The binder covers a small patch on the Rieske iron-sulfur subunit of the actinomycete cytochrome bc1 complex. This surface is built mostly from short strands and their neighboring loops, with small and aliphatic side chains bordered by glutamates. The binder is a nanobody of 123 residues, numbered sequentially rather than by an antibody scheme. All structures and binding effects here are computed, and experiments might show something different.

Target sequence: MLAACGGPDGEGAGGSAAEADAAASGSIPLSEVPVGGGAIVAATETVITQPAAGEFFAFSSICTHQGCPVSQVTAEHIICPCHSSHYDTRTGEPVSGPANQALSPRTVTVTETEVEYS

Starting design: EVQLVESGGGLVKPGGSLRLSCAASGFTFSFYSMAWFRQAPGKEREFVSAIRSSGSTYYARSVKGRFTISRDNAKNSLYLQMNSLRAEDTAVYYCAAKEKRTADLRPGEFDYWGQGTLVTVSS

Modelled complex:
Amino acid sequence: MLAACGGPDGEGAGGSAAEADAAASGSIPLSEVPVGGGAIVAATETVITQPAAGEFFAFSSICTHQGCPVSQVTAEHIICPCHSSHYDTRTGEPVSGPANQALSPRTVTVTETEVEYS
Amino acid sequence: EVQLVESGGGLVKPGGSLRLSCAASGFTFSFYSMAWFRQAPGKEREFVSAIRSSGSTYYARSVKGRFTISRDNAKNSLYLQMNSLRAEDTAVYYCAAKEKRTADLRPGEFDYWGQGTLVTVSS
């Protein structure tokens, strides 16, 4: 694999990130993520949860049953509207409904003003 | 009058690179979040990347690691560096501007749009 461009002697893969890095990235102001709830950033297919104050988690917002976007976050659950799959807000594991695989987690970094995810 | 004018589109082979530019006028550029969207024939317009006035960046899953968004507030310009281009990147690319500071990046949240520049990735 040959170094592509940019760096002087980088390895050769195109782009700077591996293909396994298929998750979208972005950020959301802390003020937009309610305690006991969450927020959905549809453009980056990401749901951010804050089940208790200061606890932040992020997952793919794409339901593992049939690919519907999740639409609601409570303190306990991330909810897909299509067939009522419910997922745990801390782990992304399915807790009820037809889905049987967890939502893929995102890496979260919390700054003074933002939740950054990737 | 607000204007967003895209340039830099063209024909490129898979694996190649292009740099898109968007020249903005008629509003205070540094106050706005800026974004790139694209639309392939027969498809809905889809989000590509955004950069807020704060400098925070967003990338759709399909472009993360290949595309880099940047802005130059002194030149009222938005850029998209597109590397490792693939056939599925073929689309008309649109520059868009949004004053509201929310993280909502749906197309309906954007106040101004350019007319687009065509990118074709083909062997």

In the starting model, the binder's CDR2 lies along the target strand from S25 to P29, while CDR3 reaches target I28, E32 and A43. Framework residues add contacts nearby. Each step makes one swap in the current lead, the best design so far, and is judged against it.

## Step 1: P107->S

Binder P107, in CDR3, has no steady contact with the target. Swapping it for serine is predicted to be severely damaging, and the starting design remains the lead. The model cannot place the variant with confidence. Contacts do not explain this, though proline's rigid ring may help hold the loop in shape.

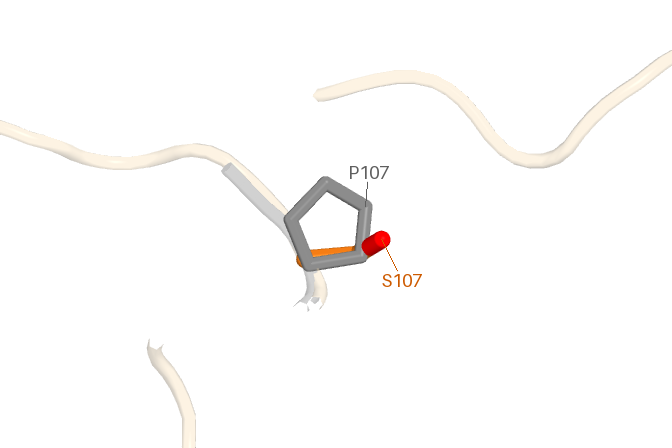
P107->S is laid onto the earlier pose, with the old side chain gray, the new one orange, and no target residue (blue in other close-ups) near enough to draw. Here and below, any dashes link polar atoms that lie close in one sampled model; a bond that most other predictions lack is treated as absent in the text.

## Step 2: F31->S

Serine replaces binder F31, a CDR1 residue that does not engage the target. The variant ranks better and becomes the current lead. S31 makes no steady contact either, so any benefit appears indirect, perhaps from removing an exposed hydrophobic ring.

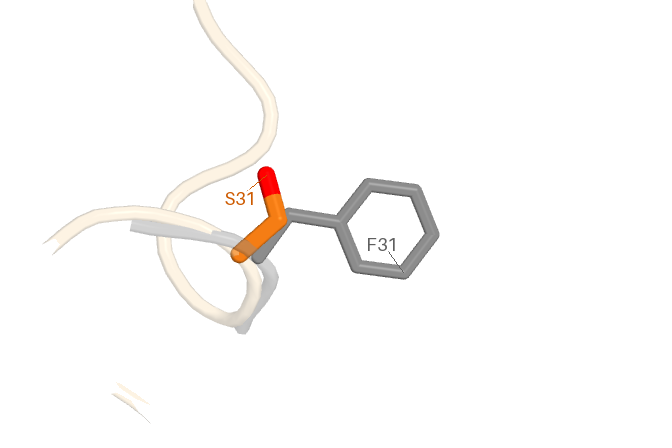
F31->S is shown with no target residue in drawing range.

## Step 3: T102->V

In the current lead, CDR3 residue T102 rests against target E32. With valine here, the design ranks far worse, and threonine stays. No reliable binding pose emerges. Valine has nearly the same shape but carries a methyl in place of the hydroxyl, which suggests that the polar group matters.

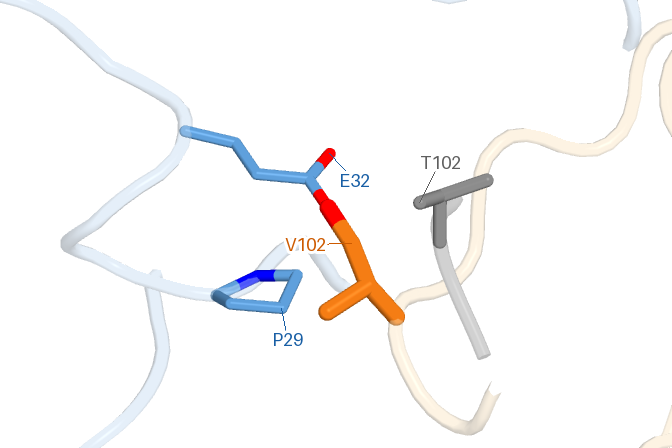
T102->V is shown beside target P29 and E32.

## Step 4: Y58->L

Binder Y58, in CDR2, lies against target G26, S27 and T44 and hydrogen-bonds to the S27 backbone. The leucine variant is much less likely to bind, by the model, and is set aside. Its placement is uncertain, probably because leucine offers neither a flat ring to cover the strand nor a side chain that can hydrogen-bond.

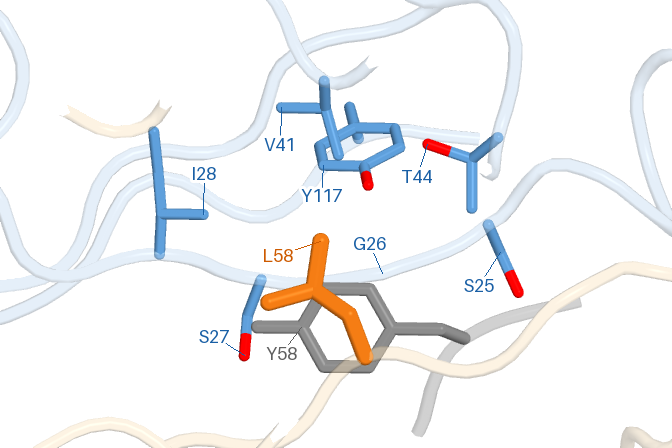
Y58->L is shown with target S25 through I28, V41, T44 and Y117.

## Step 5: Y58->D

Aspartate now replaces the same tyrosine over target G26, S27 and T44. This swap ranks far worse, so Y58 remains. No convincing complex is found. Polarity alone seems insufficient: aspartate is short, lacks the ring, and brings negative charge to an already acidic target.

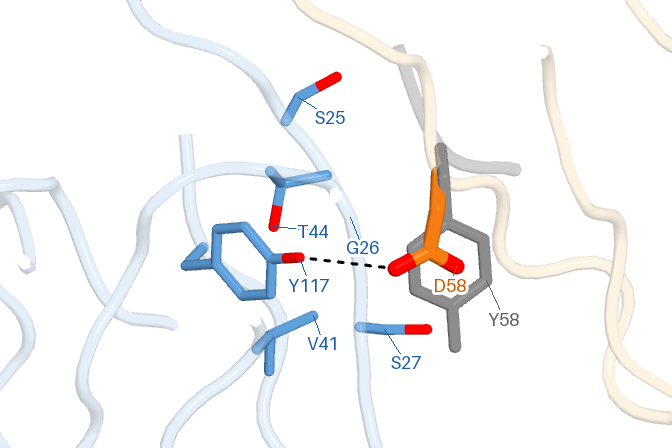
Y58->D is shown with target S25 through S27, V41, T44 and Y117.

## Step 6: R52->Y

Binder R52, in CDR2, touches target P29 and forms a salt bridge with target E114. Tyrosine here is predicted to be highly damaging and is not kept. The variant has no dependable pose. A ring could plausibly still meet the proline, but it cannot replace the charge pair.

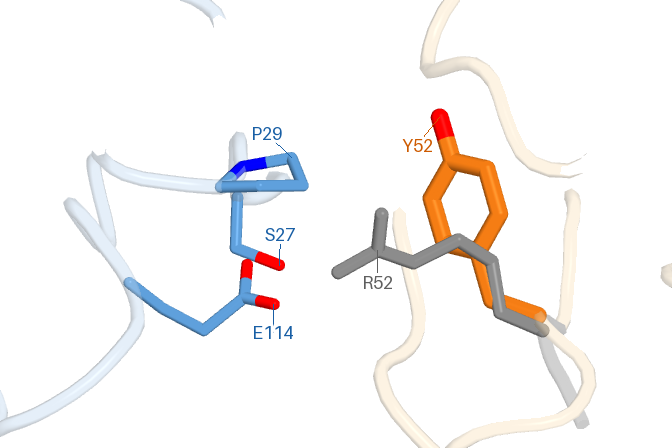
R52->Y is overlaid on the earlier pose, near target S27, P29 and E114.

## Step 7: T102->R

Arginine takes the place of binder T102, next to target E32. The design ranks far worse, leaving the lead unchanged. Although a salt bridge might seem possible, the model settles on no clear arrangement. Together with the valine result, this suggests that the position needs a side chain both small and polar.

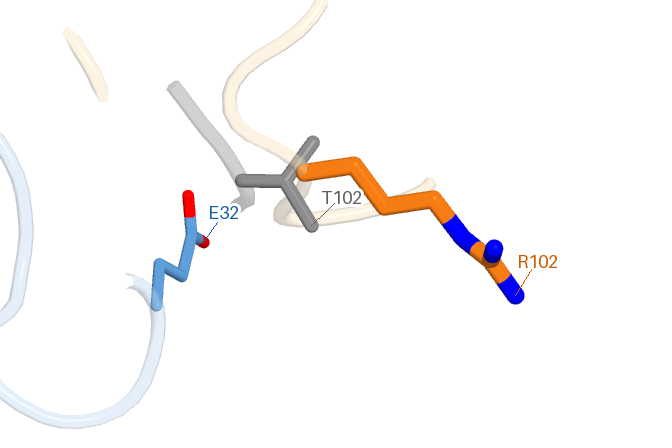
T102->R is shown next to target E32.

## Step 8: A103->K

Binder A103, in CDR3, contacts target I28, and its backbone hydrogen-bonds to target E32. Lysine makes binding much less likely, by the model, and is dropped. No new contacts can be assigned with confidence. A long, flexible chain with a charged tip may fit poorly against hydrophobic I28.

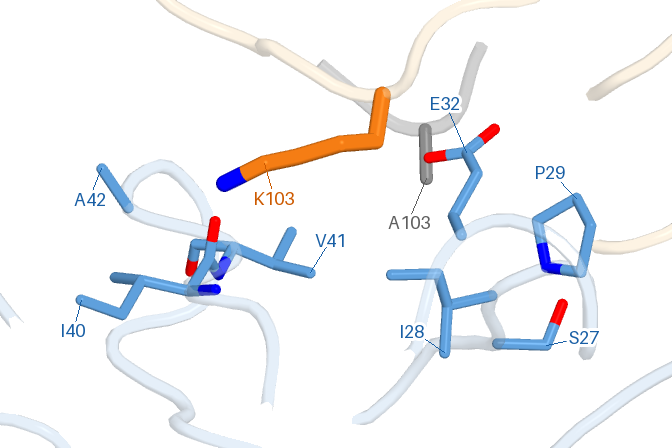
A103->K is overlaid on the earlier pose, among target residues including I28, E32 and V41.

## Step 9: A103->R

The same alanine, adjoining target I28 and E32, becomes arginine. The variant ranks far worse and is not carried forward. Its pose is also unresolved. As with lysine, attraction to the nearby glutamate apparently cannot offset the cost of fitting a long, charged side chain.

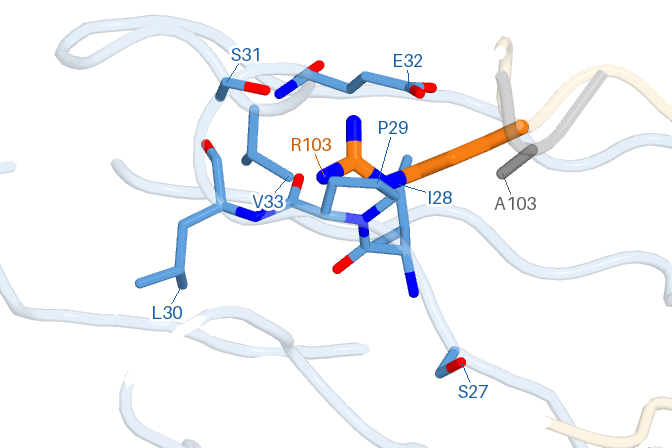
A103->R is overlaid on the earlier pose, along target S27 through V33.

## Step 10: R52->W

Tryptophan replaces binder R52, the partner of target P29 and E114. The predicted damage is large, and arginine stays. The model gives no trustworthy placement, suggesting that a broader aromatic surface does not compensate for the lost charge and flexibility.

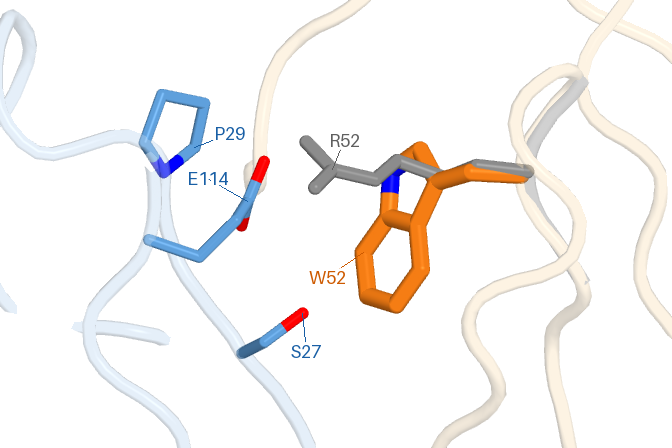
R52->W is overlaid on the earlier pose, beside target S27, P29 and E114.

## Step 11: E99->R

Binder E99, in CDR3, makes no lasting target contact, and arginine reverses its charge. The swap is predicted to be advantageous and joins S31 in the current lead. R99 has no steady partner on the target either, so direct contacts do not explain the gain. A more positive binder may better complement this acidic target.

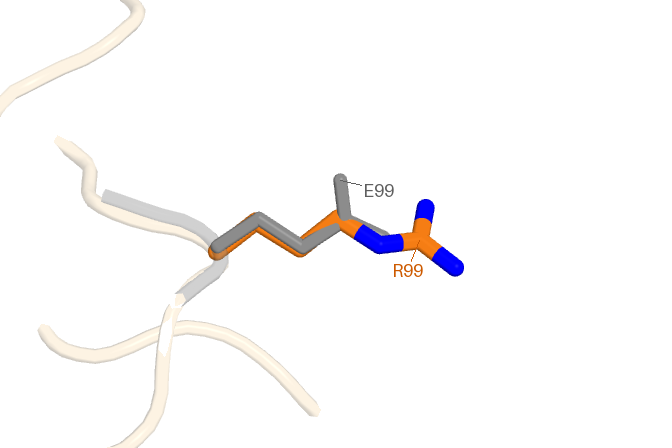
E99->R is shown with no target residue close enough to include.

## Step 12: R52->F

Phenylalanine is tried in place of binder R52, which meets target P29 and pairs with E114. It ranks far worse than the current lead and is discarded. Once again the binding geometry is uncertain. The similar results for all three aromatics point to a need for arginine's charge or flexible reach.

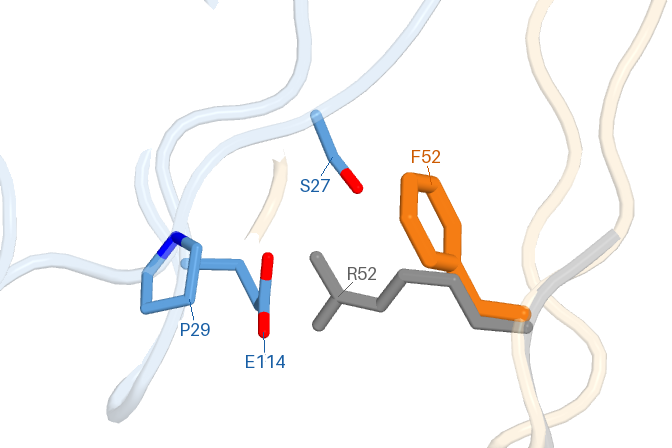
R52->F is overlaid on the earlier pose, with target S27, P29 and E114.

## Step 13: Y59->F

Binder Y59, in CDR2, shares a backbone-to-backbone hydrogen bond with target S25, and phenylalanine removes only its hydroxyl. By the model, the variant is far less likely to bind, so tyrosine is retained. No reliable pose remains. The known contact does not explain this, since phenylalanine has the same backbone; the hydroxyl may support the binder's local structure.

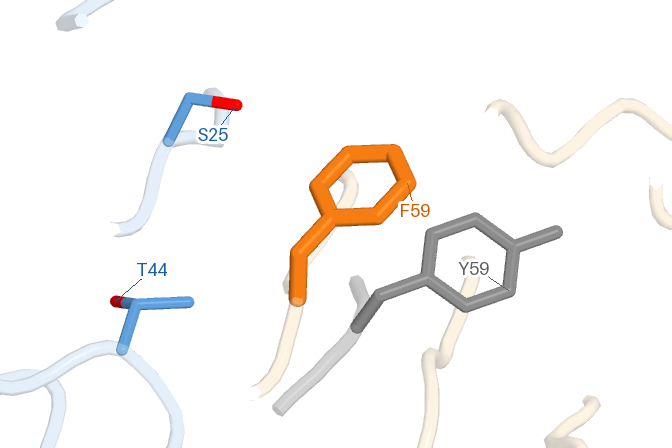
Y59->F is shown near target S25 and T44.

## Step 14: A103->H

Histidine replaces binder A103, which touches target I28 and bonds to E32 through its backbone. The design ranks better and becomes the current lead. H103 keeps those contacts, reaches target V41 and adds a further hydrogen bond to E32. Its compact, largely neutral ring may combine packing and polar bonding in a way that lysine and arginine cannot.

Neighboring contacts also shift and may contribute. Binder R52 moves its salt bridge from target E114 to E32, binder S56 gains a hydrogen bond to E114, and binder Y58 now meets V41.

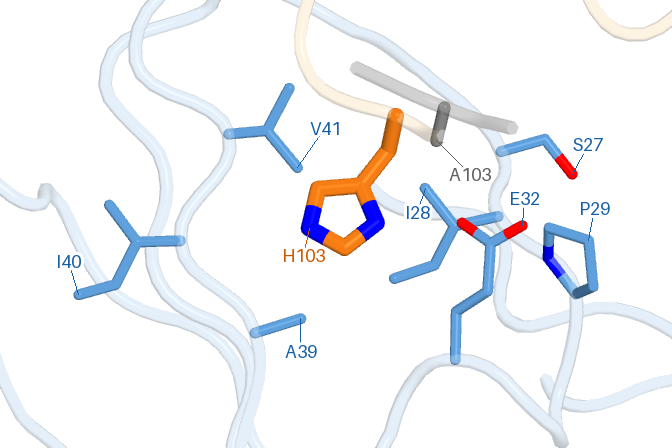
A103->H is shown with target S27 through P29, E32 and A39 through V41.

## Step 15: Y58->I

Binder Y58 now covers target G26, S27, I28, V41 and T44, still bonding to the S27 backbone. Swapping in isoleucine is predicted to be strongly damaging, and the lead stands. The variant cannot be positioned confidently. Like leucine and aspartate, isoleucine probably cannot match tyrosine's combination of a broad ring and a hydroxyl.

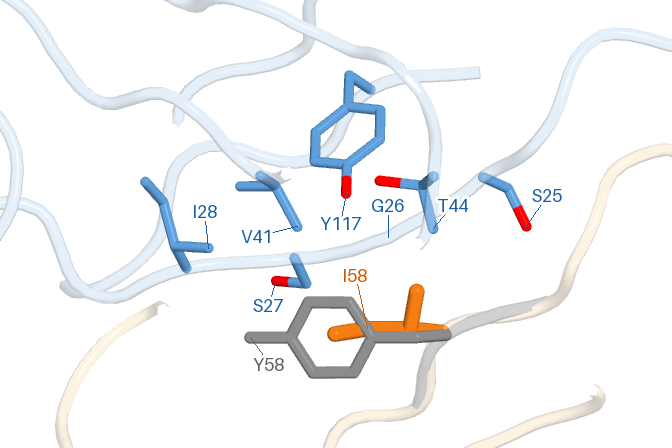
Y58->I is overlaid on the earlier pose, with target S25 through I28, V41, T44 and Y117.

## What the predictions favor

The best design overall carries F31->S, E99->R and A103->H. It ranks far better than the start, and its predicted interface is moderately confident.

Final design: EVQLVESGGGLVKPGGSLRLSCAASGFTFSSYSMAWFRQAPGKEREFVSAIRSSGSTYYARSVKGRFTISRDNAKNSLYLQMNSLRAEDTAVYYCAAKRKRTHDLRPGEFDYWGQGTLVTVSS

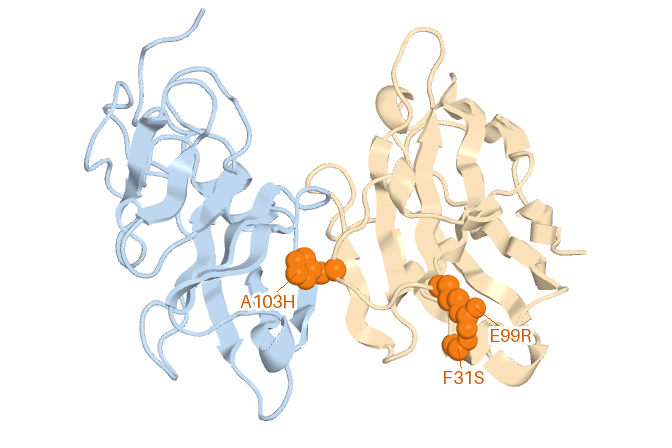
The final complex shows the target in pale blue and the binder in pale orange, with the changed side chains as orange spheres.

Against this target, the predictions favor an interface carried by CDR2 and CDR3. Binder position 58 calls for tyrosine over the target strand at G26 to I28, with binder Y59 pairing to the backbone of target S25. Position 52 calls for arginine within reach of the target's glutamates, supported by the bond from binder S56 to target E114. At 103, histidine ranks best of the residues tried, meeting both the target's hydrophobic I28 and V41 and its acidic E32. Binder F47 and L105 against target A43, and binder R61 and K64 along target A23 to S25, complete the modelled interface, though no swap tests them.

Away from the contacts, the model prefers serine at binder position 31 and arginine at 99. It disfavors aromatics at 52, aliphatic residues or aspartate at 58, and even modest changes to Y59, T102 or P107. Although the target is acidic, long cationic side chains at binder positions 102 and 103 are predicted to be damaging, so added positive charge appears to help only where there is room for it.